# Shaping a nanobody against a RelE/StbE family toxin

The target is a bacterial addiction module toxin of the RelE/StbE family. The site spans a β-strand near its N-terminus and the neighboring helices, and the binder is a 125-residue nanobody.

Target sequence: MKVSITKTSKKSLEKLDNTIQKRILDFLSDLETLENPRIKGKSLKGELKEYWRYRVGDYRILSKIIDNELIILVIDIGHRKNIYNN

Starting nanobody: QVQLVESGGGLVQPGGSLRLSCAASGFTSKYDAINWVRQPPGKGLEWVSDILMKGHIFTYADSVEGRFTIIRDNDKKMVYLQMTSLKTEDTAVYYCARGNWLQFPRLISGNFDYEGQGTQVTVSS

Backbone model:
Amino acid sequence: MKVSITKTSKKSLEKLDNTIQKRILDFLSDLETLENPRIKGKSLKGELKEYWRYRVGDYRILSKIIDNELIILVIDIGHRKNIYNN
Amino acid sequence: QVQLVESGGGLVQPGGSLRLSCAASGFTSKYDAINWVRQPPGKGLEWVSDILMKGHIFTYADSVEGRFTIIRDNDKKMVYLQMTSLKTEDTAVYYCARGNWLQFPRLISGNFDYEGQGTQVTVSS
């Protein structure tokens, strides 16, 4: 699958320290190679259960997996304390 | 040395399609990216899309999302911009520009590193 990052998420990524940027980009590059990218993350609960969440260090990556287009759409990147509780 | 050469522009009617090409060589970092930027007549540069040279991680401007597709072919060392559902406001000179996703802040600063003459896209009935 391919990874699309929203403009908002890219701006968030650009603000992070270079070390965490590298870790997130490398994680996303590895994720696109998987047959089922869901295995590396978890669905959210409640109203957001159609969204998939990934973790890289202290950061959460919120995505939507669009199977008919073979795209993983990254819609948010943020610090785990500020973005979602699980 | 990074070298960027654009081609594929032309005259099309609204609703039409074009595919722009960027021959892209000389990249040394896996975090390097190719950007498409455009300059409409009498206006400044507008960022359109980018793609990371490692993998297929990409982003679009809101104005082109759903209509344009950025494509990378590593074997041919090419990046393409497949444009569909073209509108008169897409009329511009299109440039491919180098960037790096680790060097802050490309989208925020608006500074783009391009060297070519660009390729003219004209959408007119």

All structures and binding outcomes here are computed, not measured. Residues are numbered sequentially along each chain, without an antibody numbering scheme.

In the starting model, binder His56 and Phe58 pair their backbones with the target strand, while binder Ile57 and Trp101 cover a hydrophobic patch that includes target Ile5, Leu25 and Leu28. Salt bridges join binder Lys30 to target Asp26 and binder Asp50 to target Lys10. Each round modifies the running best, and only improvements are carried forward.

## Round 1: R106K

Our calculations indicate that R106K is roughly neutral toward complex formation. Neither arginine nor lysine holds a steady target contact here, and the positive charge is conserved. The starting design remains the running best.

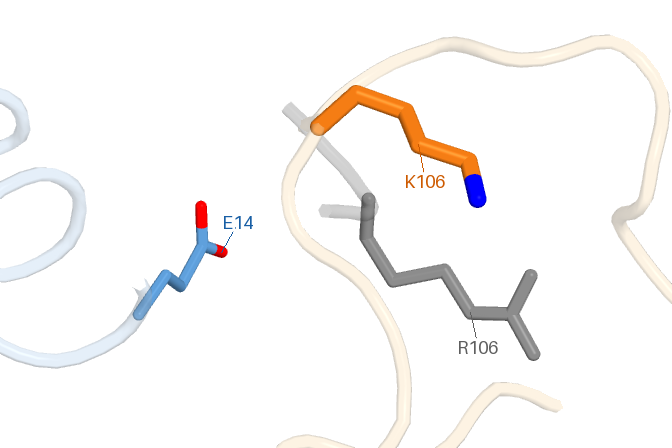
R106K near target Glu14, with the old side chain gray, the new one orange and the target blue. In every panel, a dashed line is a polar contact in that particular model; some don't hold up in repeat predictions, and the text doesn't count them.

## Round 2: L107Y

Predicted affinity with L107Y shows no clear departure from the running best. Tyrosine rests against target Glu14, which leucine only grazes, but binder His56 loses its backbone hydrogen bond with target Val3. The changes may offset each other.

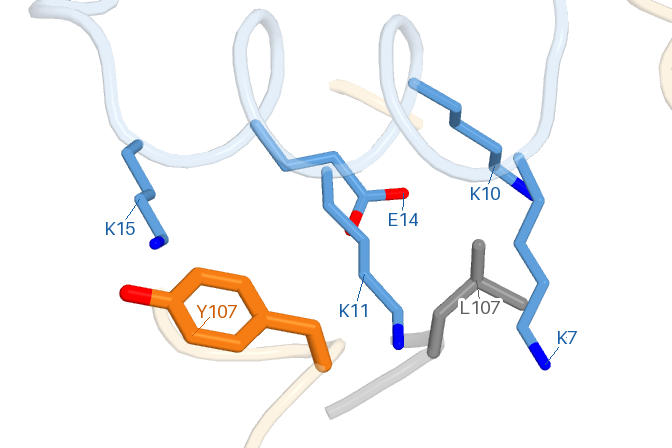
L107Y with target Lys7, Lys10, Lys11, Glu14 and Lys15.

## Round 3: Y31W and L102Q

Our model estimates that Y31W with L102Q greatly diminishes binding. Beforehand, binder Tyr31 lies against target Lys22 and Leu25 and hydrogen-bonds to Asp26, while binder Leu102 touches target Gln21 and Lys22. The variant cannot be placed reliably on the target. Added bulk at one position or added polarity at the other could be responsible.

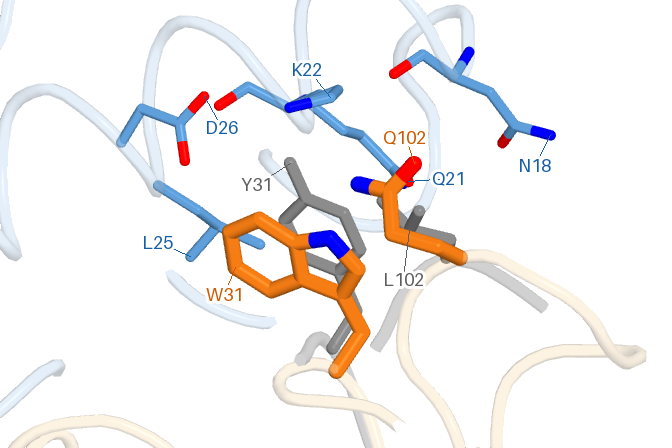
Y31W and L102Q with target Gln21, Lys22, Leu25 and Asp26.

## Round 4: K30M and Y31Q

Judged against the running best, K30M with Y31Q confers much weaker predicted binding. The replacements remove the charge that pairs with target Asp26 and the ring that covers target Lys22 and Leu25. No dependable binding geometry emerges, and their effects cannot be separated.

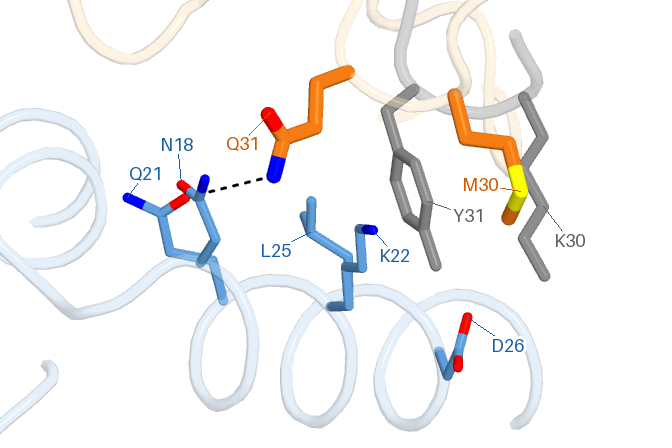
K30M and Y31Q with target Lys22, Leu25 and Asp26.

## Round 5: W101F

The expected effect of W101F is that binding gets stronger. Phenylalanine keeps tryptophan's packing against target Ile5, Lys10 and Leu25, gives up Leu13, and adds a backbone hydrogen bond to Lys10. Binder Leu52 and Leu102 now reach target Leu25, although binder Tyr31 loses its hydrogen bond to target Asp26. The smaller ring plausibly lets its neighbors close around the hydrophobic patch. This variant becomes the running best.

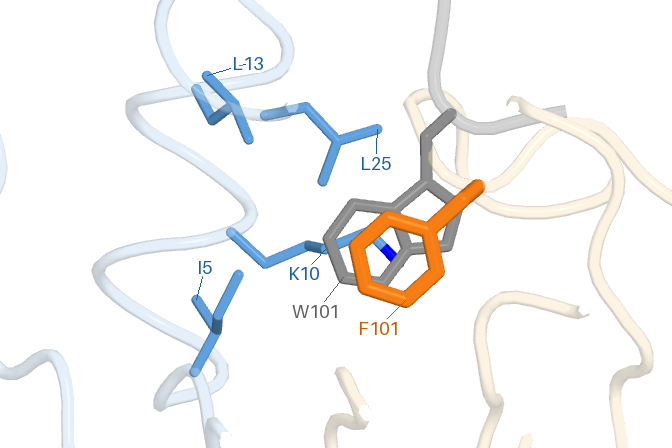
W101F with target Ile5, Lys10, Leu13 and Leu25.

## Round 6: F104I

The F104I variant underperforms the running best in modelled binding. Binder Phe104 by now lies against target Lys10 and Lys11, with a backbone hydrogen bond to Glu14, whereas isoleucine only packs against Glu14. Lysine side chains offer nonpolar stems, which a shorter, β-branched residue may cover less well.

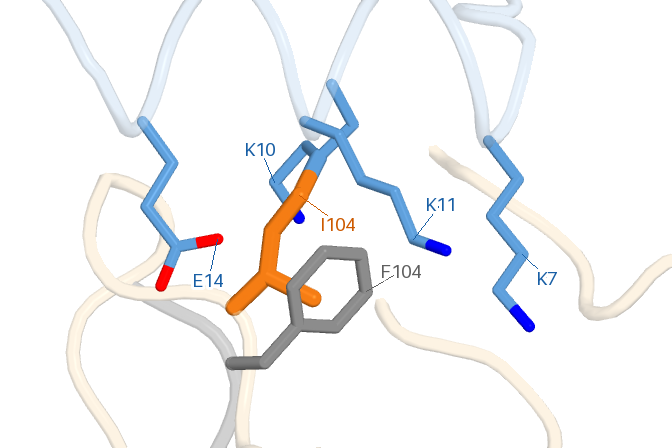
F104I with target Lys7, Lys10, Lys11 and Glu14.

## Round 7: L52V and L102E

Our calculations indicate that L52V with L102E disfavors complex formation. Both original leucines touch target Leu25. Binder Val52 scarcely reaches it, and binder Glu102 instead forms a salt bridge with target Lys22. Among other shifts, binder Lys30 loses its salt bridge and binder Phe101 leaves target Ile5. The new ion pair apparently fails to repay these losses.

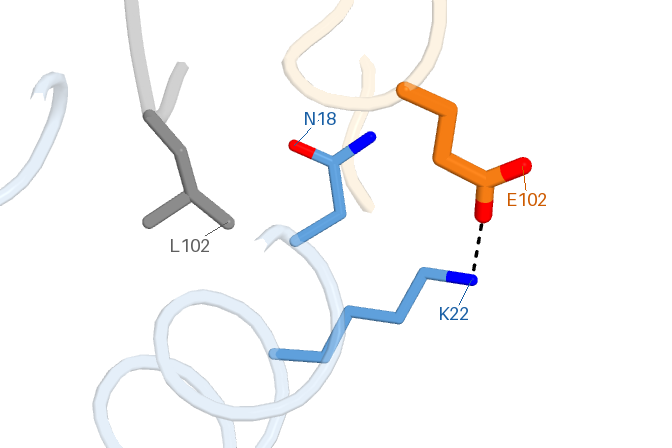
L102E with target Asn18 and Lys22, the old binder overlaid on the new pose.

## Round 8: K30I and Q103D

Predicted affinity with K30I and Q103D declines steeply from the running best. Binder Ile30 cannot keep the salt bridge to target Asp26, which pairs with binder Lys54 instead. Where binder Gln103 merely brushes target Glu14, aspartate brings like charges together. Repulsion is a plausible cause, though neither replacement is tested alone.

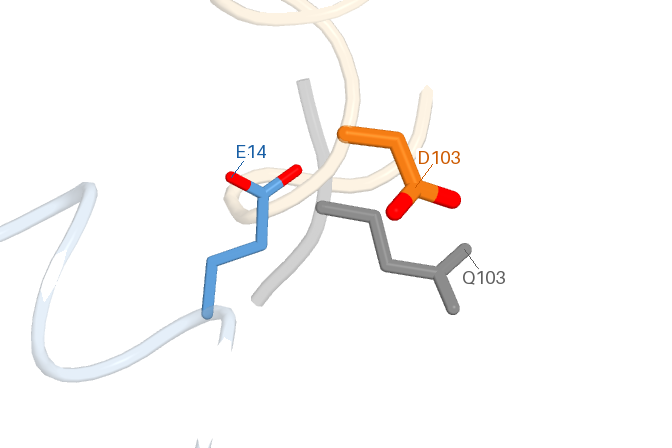
Q103D with target Glu14.

## Round 9: F58Y and F104V

Our model estimates that F58Y with F104V sharply diminishes binding. Binder Tyr58 preserves the strand pairing and gains a hydrogen bond to target Glu69, but no longer touches target Lys2. Binder Val104 abandons target Lys10 and Lys11, as isoleucine does in round 6. That resemblance suggests a cost at position 104 without clearing the tyrosine.

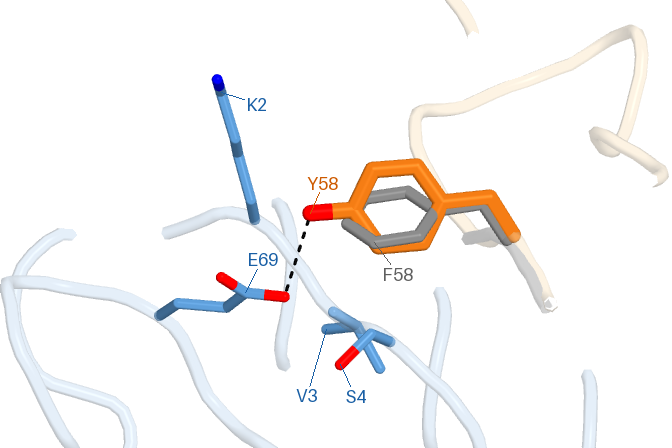
F58Y with target Lys2, Val3, Ser4 and Glu69.

## Round 10: Y31G and Q103K

Judged against the running best, Y31G with Q103K confers far poorer computed binding. Glycine removes the side chain resting on target Lys22 and Leu25. Binder Lys103 could in principle attract target Glu14, but the modelled complex is too uncertain to assign contacts.

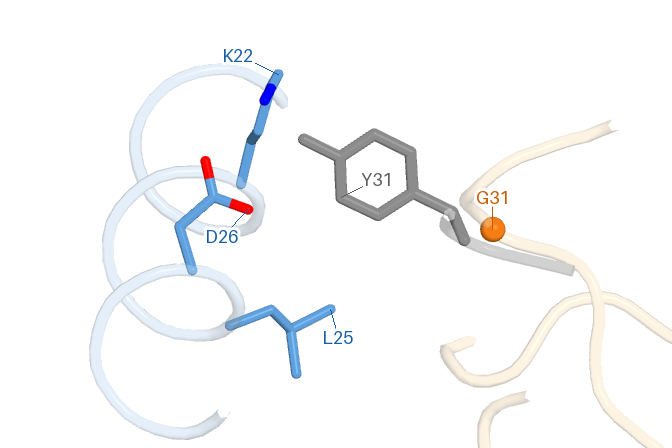
Y31G with target Lys22, Leu25 and Asp26.

## Round 11: D50I

The expected effect of D50I is that binding gets neither clearly stronger nor weaker. The salt bridge to target Lys10 gives way to a glancing contact, binder Phe104 also leaves that lysine, and binder Thr59 gains packing against target Lys7. The bridge seems dispensable, perhaps because its attraction barely repays the cost of shedding water. The running best keeps Asp50.

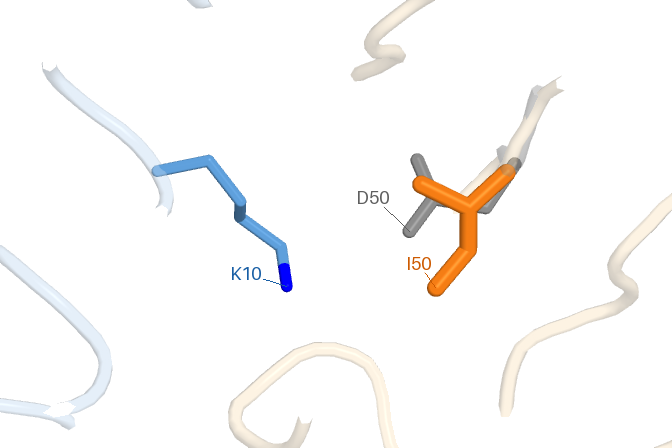
D50I with target Lys10.

## Round 12: L52Y

The L52Y variant falls far below the running best in predicted binding. Tyrosine still touches target Leu25, but binder Phe101 loses its packing against target Ile5 and its backbone hydrogen bond to Lys10. Binder Leu102 also leaves target Gln21. The larger ring probably crowds its neighbors, outweighing a restored hydrogen bond from binder Tyr31.

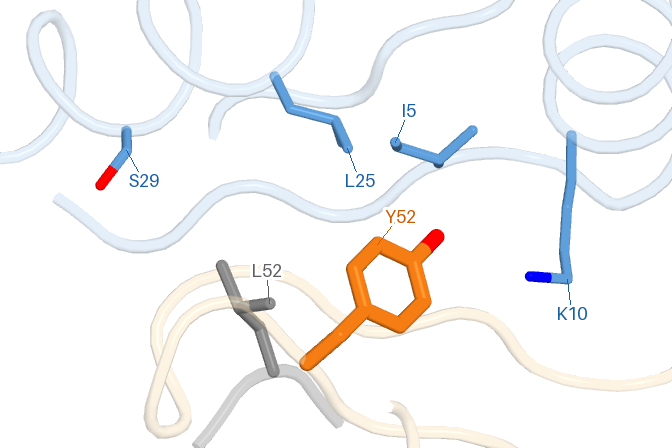
L52Y with target Ile5, Lys10, Leu25 and Ser29.

## Round 13: F104L

Our calculations indicate that F104L is about neutral toward complex formation. Leucine retains the packing against target Lys10 and Lys11, though not the backbone hydrogen bond to Glu14. An aromatic ring thus appears unnecessary, and the contrast with leucine's isomer, isoleucine, points to side-chain shape. The running best keeps Phe104.

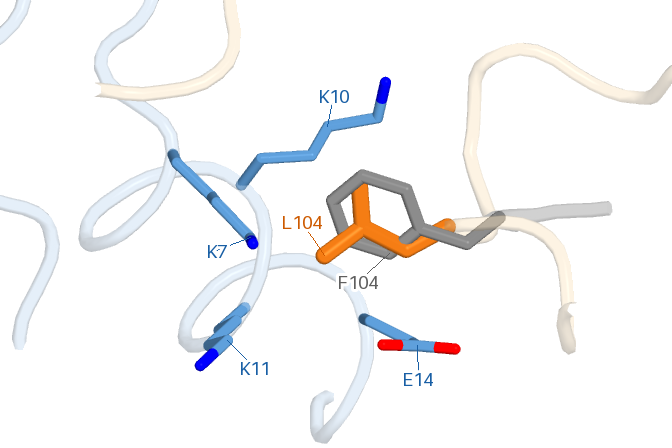
F104L with target Lys7, Lys10, Lys11 and Glu14.

## Round 14: G55S and F58T

Predicted affinity with G55S and F58T improves over the running best. Binder Gly55 only skims target Glu32, whereas serine touches and hydrogen-bonds to target Ser29. Binder Thr58 keeps the backbone pairing with target Val3 and Ile5, trading aromatic packing for hydrogen bonds to Ser4. Threonine generally suits β-strands, and its hydroxyl complements this polar neighbor. Other hydrogen bonds rearrange, and either replacement could supply the gain. Both are carried forward.

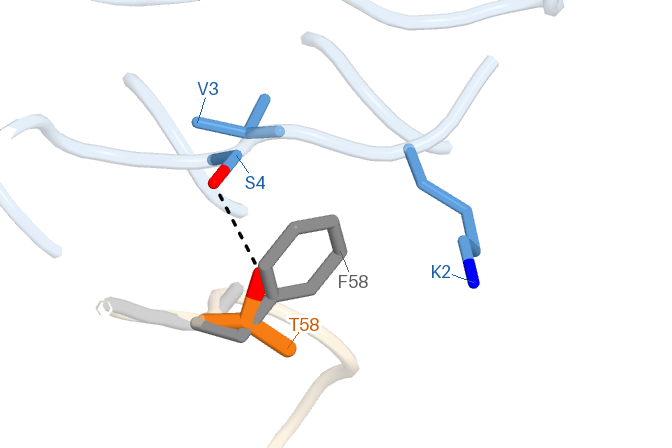
F58T with target Lys2, Val3 and Ser4.

## Round 15: H56K

Our model estimates that H56K diminishes binding. Lysine keeps the backbone hydrogen bond to target Glu32 but loses histidine's packing against target Lys2, and binder Thr58 loses its bonds to target Ser4. A positive charge near target Lys2 may unsettle this edge of the interface.

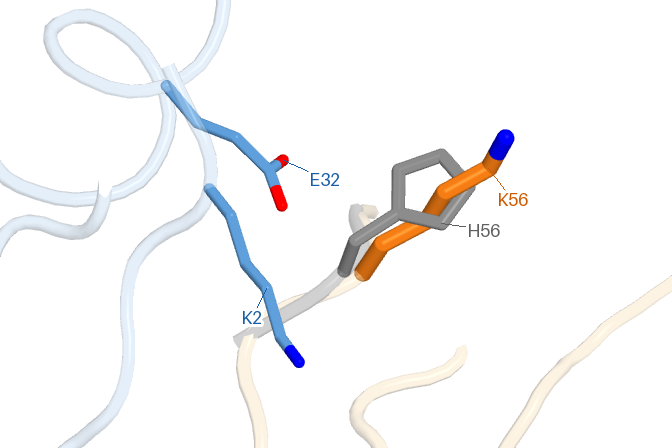
H56K with target Lys2 and Glu32.

## Round 16: F104I

Judged against the running best, which now includes Ser55 and Thr58, F104I again confers diminished predicted binding. This time isoleucine keeps the contact with target Lys10 and the backbone hydrogen bond to Glu14, but loses packing against Glu14. Because the lost contacts differ from round 6, an awkward shape is a likelier explanation than any single interaction.

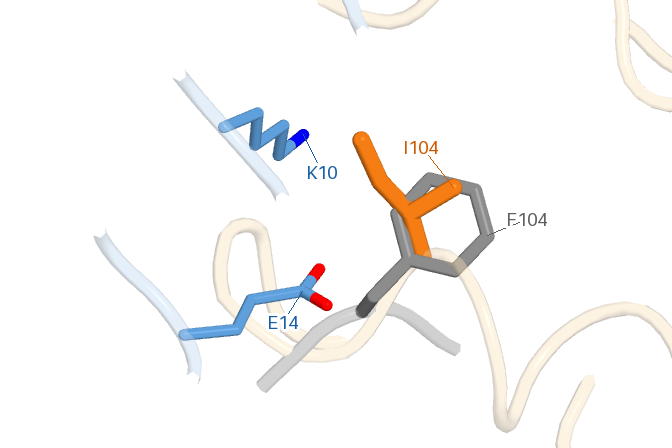
F104I with target Lys10 and Glu14.

## Round 17: L52D and L102M

The expected effect of L52D with L102M is that binding gets much weaker. Binder Leu52 here only grazes target Ser29, and aspartate makes no lasting contact. Binder Met102 turns to target Leu13 and Glu14, vacating leucine's place against Gln21, Lys22 and Leu25, while binder Tyr31 loses target Lys22 and Asp26. Either this rearrangement or a charge beside the hydrophobic patch could explain the decline.

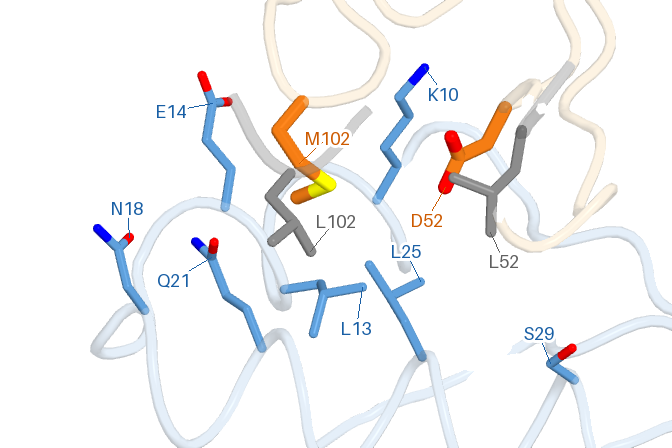
L52D and L102M with target Leu13, Glu14, Gln21, Leu25 and Ser29.

## Round 18: S29G and I34V

The variant with S29G and I34V outperforms the running best in modelled binding. Neither binder position contacts the target steadily, before or after. Binder Phe104 gains packing against target Lys11, while binder Ser55 loses its contacts with target Ser29. These shifts do not clearly explain the gain, which may reflect loop conformation. Both replacements are kept.

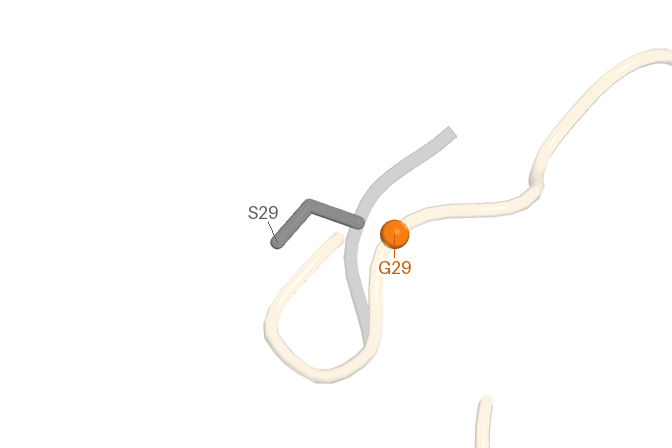
S29G in the binder, with no target residue close enough to draw.

## The resulting design

The best design overall carries S29G, I34V, G55S, F58T and W101F. It is predicted to bind far better than the starting nanobody, and its interface is modelled with confidence.

Final nanobody: QVQLVESGGGLVQPGGSLRLSCAASGFTGKYDAVNWVRQPPGKGLEWVSDILMKSHITTYADSVEGRFTIIRDNDKKMVYLQMTSLKTEDTAVYYCARGNFLQFPRLISGNFDYEGQGTQVTVSS

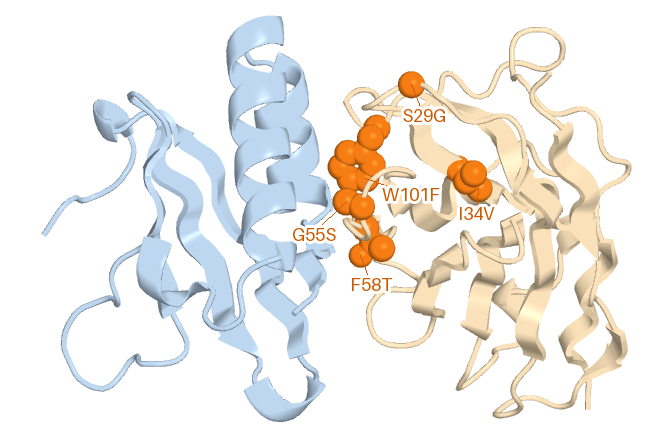
The final complex, with the target pale blue, the binder pale orange and side chains that differ from the start as orange spheres.

## What this target wants from a binder

The predictions favor moderately sized hydrophobic side chains around target Ile5 and Leu25, supplied by binder Leu52, Ile57, Phe101 and Leu102. Extra bulk appears costly: phenylalanine surpasses tryptophan at 101, and leucine far surpasses tyrosine at 52. Beside target Lys10 and Lys11, binder position 104 accepts phenylalanine or leucine, while β-branched residues are best avoided.

Along the target strand, the favored binder keeps its backbone pairing through Thr58, introduced together with Ser55, and has histidine rather than lysine at 56. Against the helix bearing target Asp26, it retains Lys30 and Tyr31. Every variant lacking that tyrosine fails to dock convincingly, although each carries a second replacement. Away from direct contact, binder Gly29 and Val34 are favored as a pair.

Acidic residues at binder positions 52, 102 and 103 occur only in disfavored double replacements and warrant caution. Overall, the predictions favor preserving close hydrophobic fit and strand pairing over adding salt bridges.